# A minibinder against a universal stress protein

The target was a universal stress protein from Pseudomonadota, possibly a single domain of the full protein. Its site combined helical surfaces, a short stretch of strand and neighboring loops, with nonpolar and charged side chains lying close together.

Target sequence: MFKNVLLAVDLNHDASWKKALPVAIANCKSTGARLHVVMVMPDFGMTIVATQFPKDFAKKLRDETERHLKEFVDKHVTPAIDAKYAVLAGGTVYELILRYAEQHSIDLIIMAAYRPDFKTFLLGPNAERVARHAKASVLVVRE

Starting binder, 65 residues: MRLVYRIDKDGDVKMISMSDEEIEEILSSAGEDDLEIYVNPDGSIIIVVKSSSDPDTRYVILFFL

Predicted structure:
């Protein structure tokens, strides 16, 4: 029985959660597990910030993403589930997910096998690396 | 449909919904100086595009590879 469930989402791509979110909700409802909804953002390098945007632009993007993620959770996750949300940055996607999972005692990671450019039998690189290296159980949801 | 970031003239950021067709039109109509593509070491891609219909508006589109 799982106690802490992580769902990785990319709100920029609906396929990352359209099937995986219901699976995560059903699992948490049946077990009483806590749900962590996490989204990874790319790290905006100093060069991009310095040449293209004001100094606080990366912070504004992260703050807006976090605000939207909160709204997403409030809208899609029933209040009966103890839900948390987080925006992760400052590393690669799979490393950030694994680090969060260790820090929060995650025992189940749910990810979509979403790869918009590939229709292969192989998992996407991030799902493959998470499944290979996680201590937690990993459920990959295919479309 | 995907969510993209829209930045207005004051630097305020909002996430908005766009279809793949809308994104393609914005990218294809952008001039050489209105489109910047950045590839991070982890393979993620950041596209910054200035709106051709409203020069005070920019869009940020994120791709994870």
């Amino acid at each position: 029985m799982f106690k802490n469930v992580l769902l990785a989402v990319d709100l920029n791509h609906d396929a990352s959660w359209k099937k995986a979110l219901p699976v995560a909700i059903a699992n948490c409802k049946s077990t009483g597990a806590r749900l962590h909804v996490v989204m990874v953002m790319p790290d905006f390098g100093m060069t991009i910030v310095a040449t293209q945007f004001p100094k606080d632009f990366a912070k504004k993007l992260r703050d807006e993403t976090e605000r939207h993620l909160k709204e997403f959770v409030d809208k899609h996750v029933t209040p009966a589930i103890d839900a948390k949300y987080a925006v992760l940055a400052g590393g690669t996607v799979y490393e950030l997910i694994l680090r969060y999972a260790e820090q929060h005692s995650i025992d189940l990671i749910i990810m979509a096998a979403y790869r918009p450019d590939f229709k292969t039998f192989l998992l996407g690189p991030n799902a493959e690396r998470v499944a290979r290296h996680a201590k937690a159980s990993v459920l990959v949801v295919r479309e | 449909m995907r969510l993209v970031y829209r930045i207005d003239k004051d630097g305020d950021v909002k996430m908005i919904s766009m279809s793949d067709e809308e994104i393609e039109e914005i990218l294809s109509s952008a001039g050489e100086d209105d489109l910047e593509i950045y590839v991070n070491p982890d393979g993620s891609i950041i596209i910054v595009v200035k709106s051709s219909s409203d020069p005070d508006t920019r869009y940020v589109i994120l791709f994870f590879l």

All structures and effects on binding described here came from computational prediction, not laboratory measurement. Each design was made from the best design so far and compared with it.

## The binder's first two strands

Under V13R, predicted binding to the target was worse. The substitution put a long, charged side chain in place of a small nonpolar one on strand 2. Neither this design nor the starting binder had a reliable placement on the target, so contacts could not explain the difference.

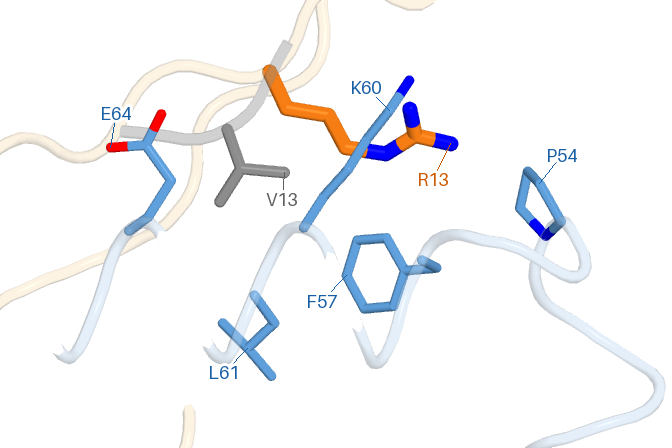
V13R near target F57, K60, L61 and E64, with the old side chain gray, the new one orange and target residues blue. The close-ups each come from a single predicted structure, whose polar contacts are dashed; the discussion ignores those that don't recur across predictions.

With Y5F and I7V included, the binder was predicted to outbind the starting design, and both were kept. A credible complex emerged, in which these strand 1 residues met a target helix: F5 lay against L61 and E64, and V7 against F57. Shedding a hydroxyl and a methyl group may have improved the nonpolar fit, though neither substitution was tested alone.

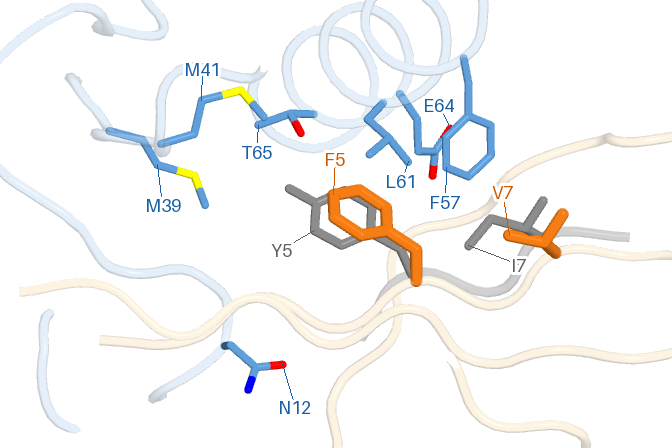
Y5F and I7V near target F57, L61, E64 and T65.

For modeled binding, L3T with K14F was harmful. Binder L3, on strand 1, had rested on target M39 and M41, while K14, on strand 2, had sat near the like charge of target R67. The complex became uncertain, so any relief of repulsion apparently failed to offset the pair's costs.

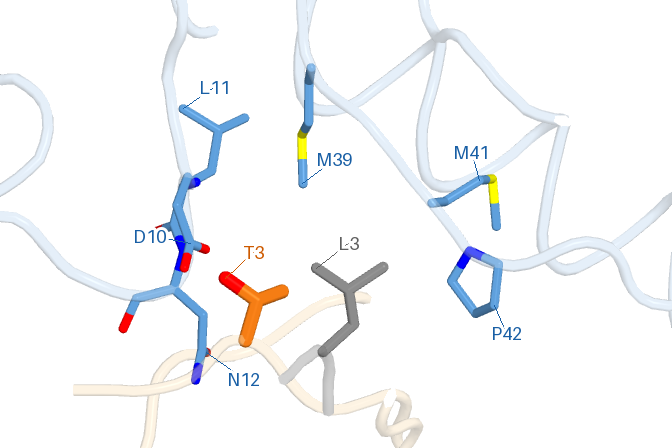
L3T, overlaid on the earlier complex, near target N12, M39 and M41.

## Nonpolar contacts across the sheet

The I46K and F64L substitutions severely compromised predicted affinity. Binder I46, on strand 4, had touched target V49, and F64, in the terminal loop, had covered target V40, M41 and P42. No dependable binding mode remained. A charge against a nonpolar surface, the loss of a broad ring, or both could have been responsible.

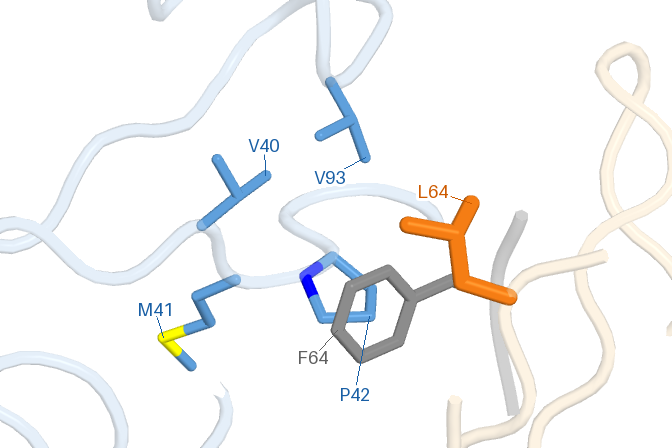
F64L near target V40, M41, P42 and V93.

Modeled next were F5L and M18S, which appeared to impair binding. Binder F5 had lain on target L61 and E64, whereas M18, on strand 2, had only grazed target N12. The placement became unreliable, perhaps because leucine could not fill the ring's space.

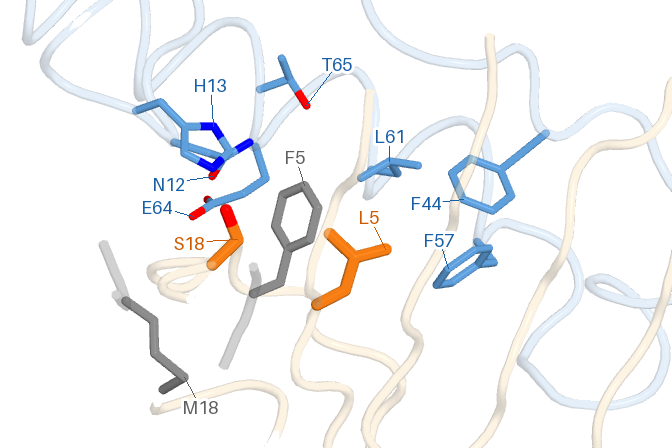
F5L and M18S near target N12, L61 and E64.

Under L62Q and F64Y, computed binding was worse. Binder L62, on strand 5, had contacted target P42 and F44, next to the patch beneath binder F64. Both substitutions brought polar groups to this greasy surface, a plausible reason why no convincing complex formed.

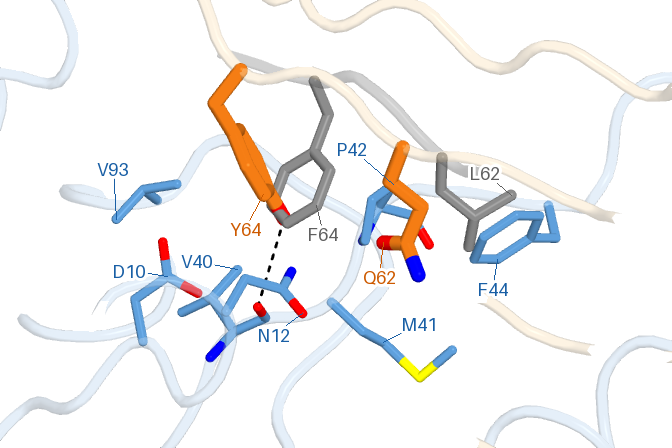
L62Q and F64Y near target V40, M41, P42 and F44.

## The aromatic patch and the sheet's margins

With G11Y included, the binder was expected to outbind the best design so far, and the tyrosine was carried forward. Glycine, on strand 2, had offered only a backbone hydrogen bond to target K60. Tyrosine preserved it and settled against target F53, P54 and F57, while binder V13 gained contact with target K60. The ring probably helped by covering exposed nonpolar surface.

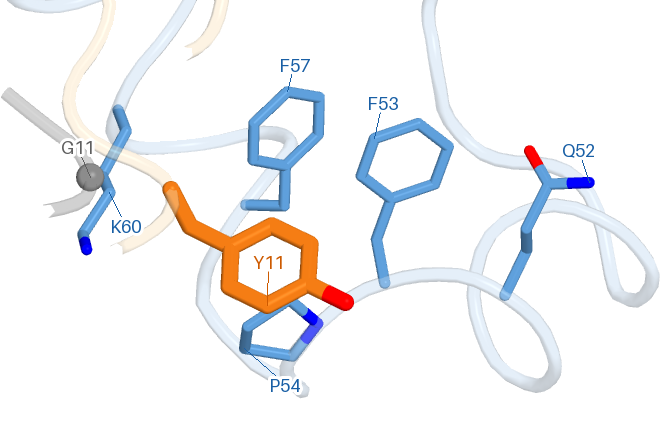
G11Y near target F53, P54, F57 and K60.

For predicted binding, M1F with F5T was very harmful. Binder M1 had touched target D10 and V40, and F5 had leaned on target L61 and E64. The model no longer placed the binder with confidence. Small, polar threonine was a poor stand-in for a ring, but a rigid phenylalanine at the terminus may also have interfered.

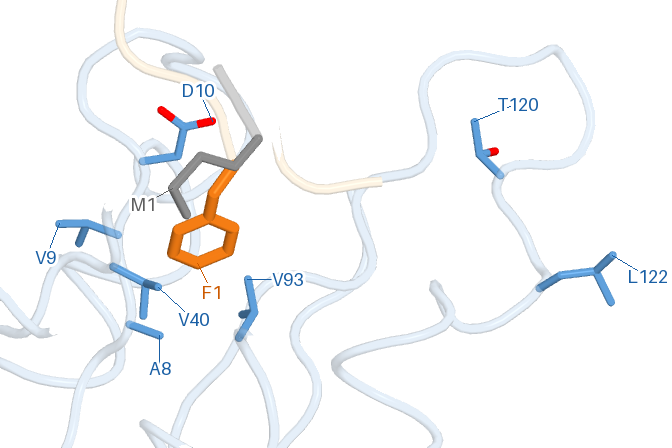
M1F near target D10, V40 and V93.

The D12Y and Y38L substitutions left modeled affinity about the same and were not kept. Binder position 12 lost its faint contact with target K60, and binder Y11 and V13 lost their hydrogen bond and packing, respectively, with that lysine. On strand 3, Y38 had touched target I48 and hydrogen-bonded to Q52, whereas leucine met target T47 and T51. This margin seemed to accept alternative contacts.

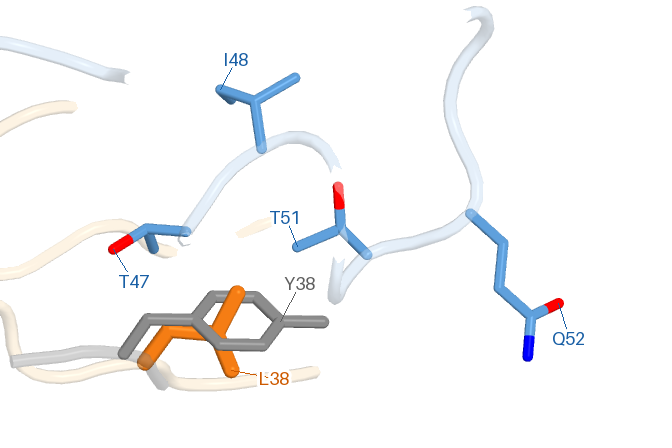
Y38L near target T47, I48, T51 and Q52.

Modeling F5Q with Y11D suggested greatly impaired binding. One amide and one carboxylate replaced the rings that had covered target L61 and E64 and target F53, P54 and F57. No reliable complex remained, consistent with the cost of putting polar groups on largely nonpolar surfaces.

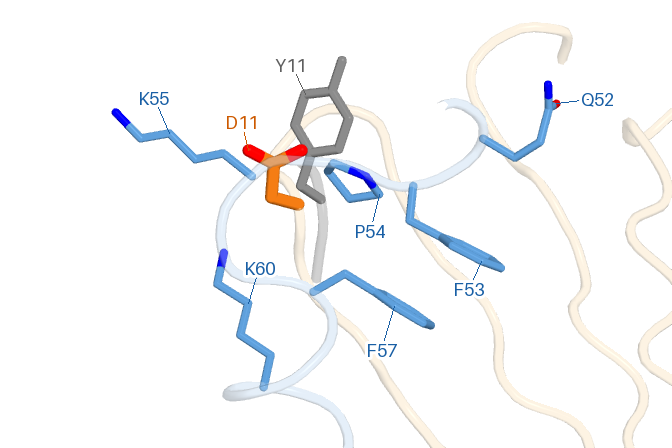
Y11D near target F53, P54, F57 and K60.

Under Y11G and D20M, predicted binding was worse. Glycine retained the backbone hydrogen bond to target K60 but gave up the packing on F53, P54 and F57, and several other contacts shifted. Position 20, in the binder's helix, had no consistent partner before or after. Together with G11Y, this pointed to the missing ring as the likely cause.

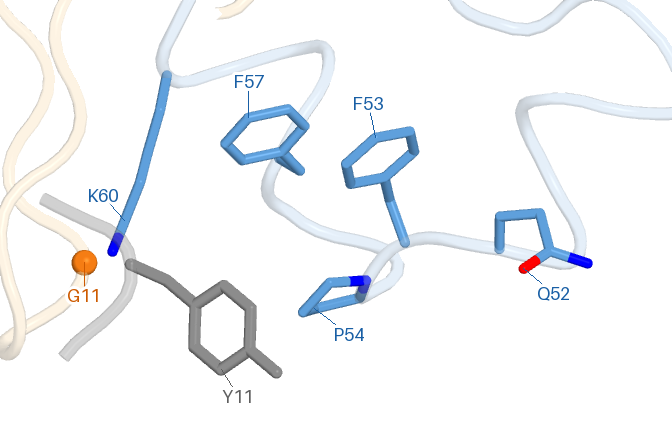
Y11G near target F53, P54, F57 and K60.

With V7L and N40T included, the binder was predicted to underperform the best design so far. Leucine still reached target F57, but threonine, on strand 3, lost asparagine's glancing contact with target D43. Binder Y38 also left target I48 and leaned on Q52, and binder L3 and E36 lost contacts with target M39 and Q52. Extra bulk at position 7 may have nudged the sheet.

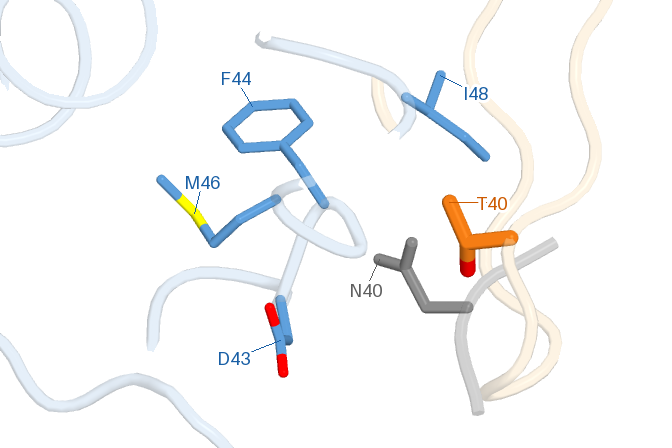
N40T near target D43, F44, M46 and I48.

For computed binding, M15Y was essentially inconsequential, and methionine stayed. This strand 2 position kept its backbone hydrogen bond to target E64 and its packing on E64 and H68, losing only T65. A backbone bond can survive a change of side chain, which may explain the tolerance.

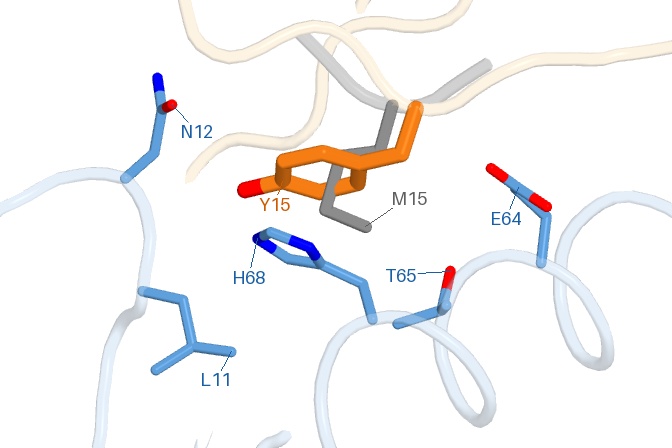
M15Y near target E64, T65 and H68.

The N40V and I46T substitutions largely spared predicted affinity and were not adopted. Binder position 40 still brushed target D43, while position 46 moved from target F44, its partner in this complex, to V49. Binder L65 gained a backbone hydrogen bond to target N126, and binder L3 left target M39. Position 46 thus seemed able to take a small polar residue.

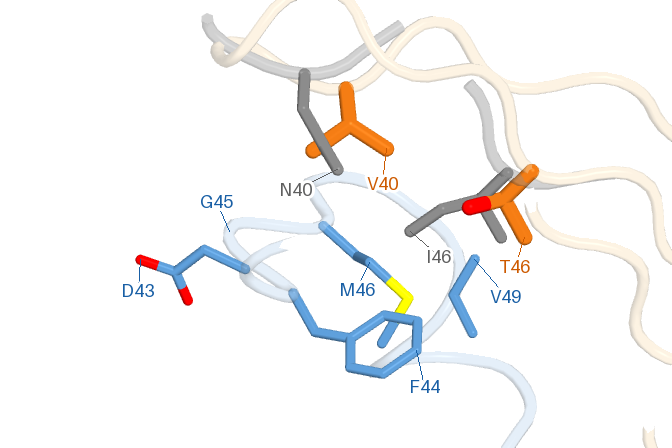
N40V and I46T near target D43, F44 and V49.

## The binder's helix and outer interface

Modeled on its own, D20H appeared to enhance binding, and it was retained. Neither residue made lasting contact with the target from the binder's helix, so contacts did not explain the gain.

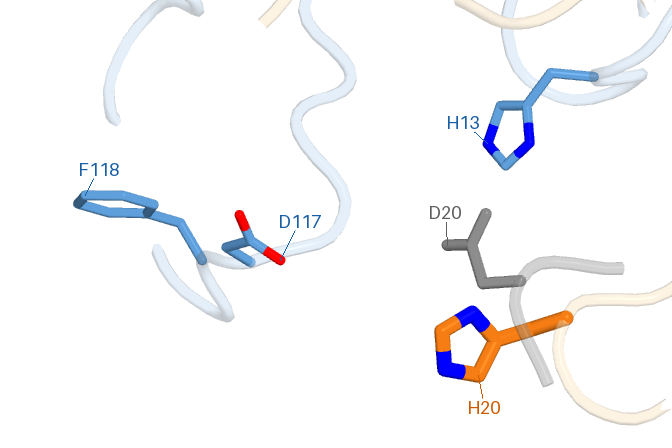
D20H with target H13, D117 and F118.

Under D12N and L62M, predicted binding was better, and both were carried forward. Binder D12 had by then formed a salt bridge with target K60, which asparagine gave up. At position 62, leucine had been touching only target P42, whereas methionine reached M41, P42 and F44. Its flexible nonpolar chain may have outweighed the lost charge pair, though the two effects were not separated.

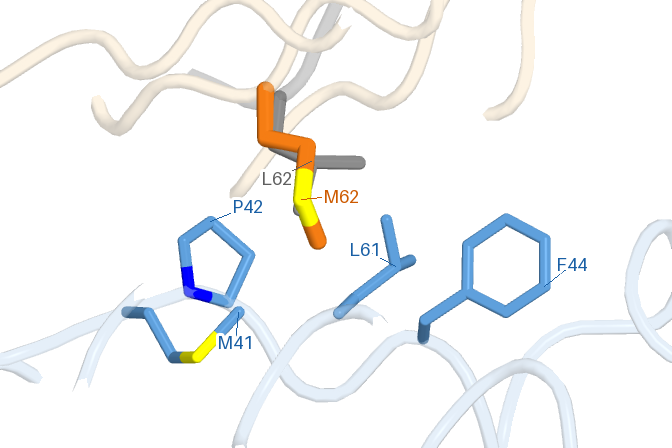
L62M near target M41, P42 and F44.

With L3N and L65Q included, the binder was predicted to outbind the best design so far, and both were kept. Binder position 3 exchanged packing on target M39 and M41 for hydrogen bonds to target N12 and H68, including a backbone bond to N12. Terminal position 65 had no stable contact either way. Binder N40 and P41 gained target M46, while binder M1 lost its packing and R2 its backbone bond to target N12. Since the design containing L3T had fared worse, the amide's particular reach and geometry probably mattered more than polarity alone.

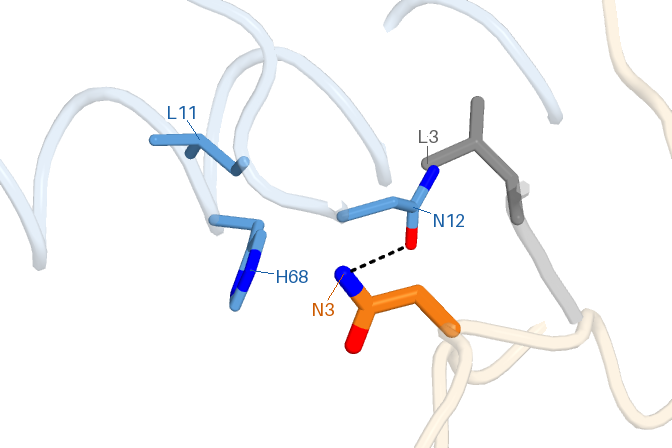
L3N near target L11, N12 and H68, with the previous binder overlaid on the new complex.

## The interface as a whole

That design was the best overall, with a confidently modeled interface and far better predicted binding than the start. It carried L3N, Y5F, I7V, G11Y, D12N, D20H, L62M and L65Q.

Final binder: MRNVFRVDKDYNVKMISMSHEEIEEILSSAGEDDLEIYVNPDGSIIIVVKSSSDPDTRYVIMFFQ

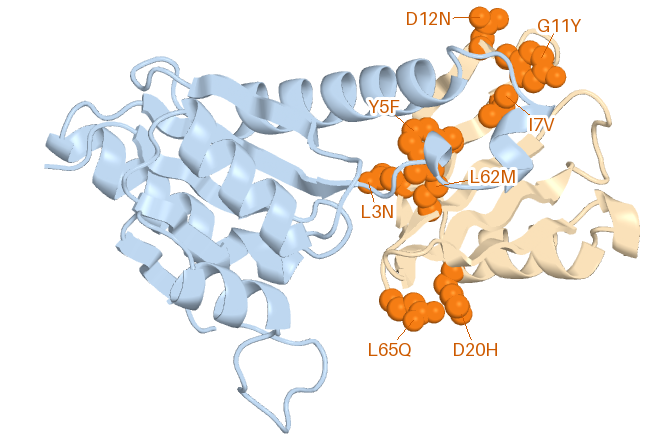
The final complex, with the target pale blue, the binder pale orange and side chains differing from the start as orange spheres.

The predictions favored a binder sheet covering two largely nonpolar regions. On the first, the target preferred an aromatic ring at binder position 11 over its F53, P54 and F57, the best-isolated gain in packing. Phenylalanine at position 5 and valines at 7 and 13 extended that cover along target F57, L61 and E64. On the second, target V40 to F44 was suited by methionine at binder position 62 and phenylalanine at 64.

Hydrogen bonds bordered this core, from binder N3 to target N12 and H68, and from binder positions 11 and 15 through backbone bonds with target K60 and E64. Positions 15, 38 and 46 tolerated some variation, and H20 was favored without an evident contact.

The predictions argued against stripping the rings from binder positions 5, 11 and 64, adding charge at 11, 13 or 46, enlarging 7, or making 62 and 64 more polar. Most of those cautions rested on paired substitutions, leaving each position's share uncertain.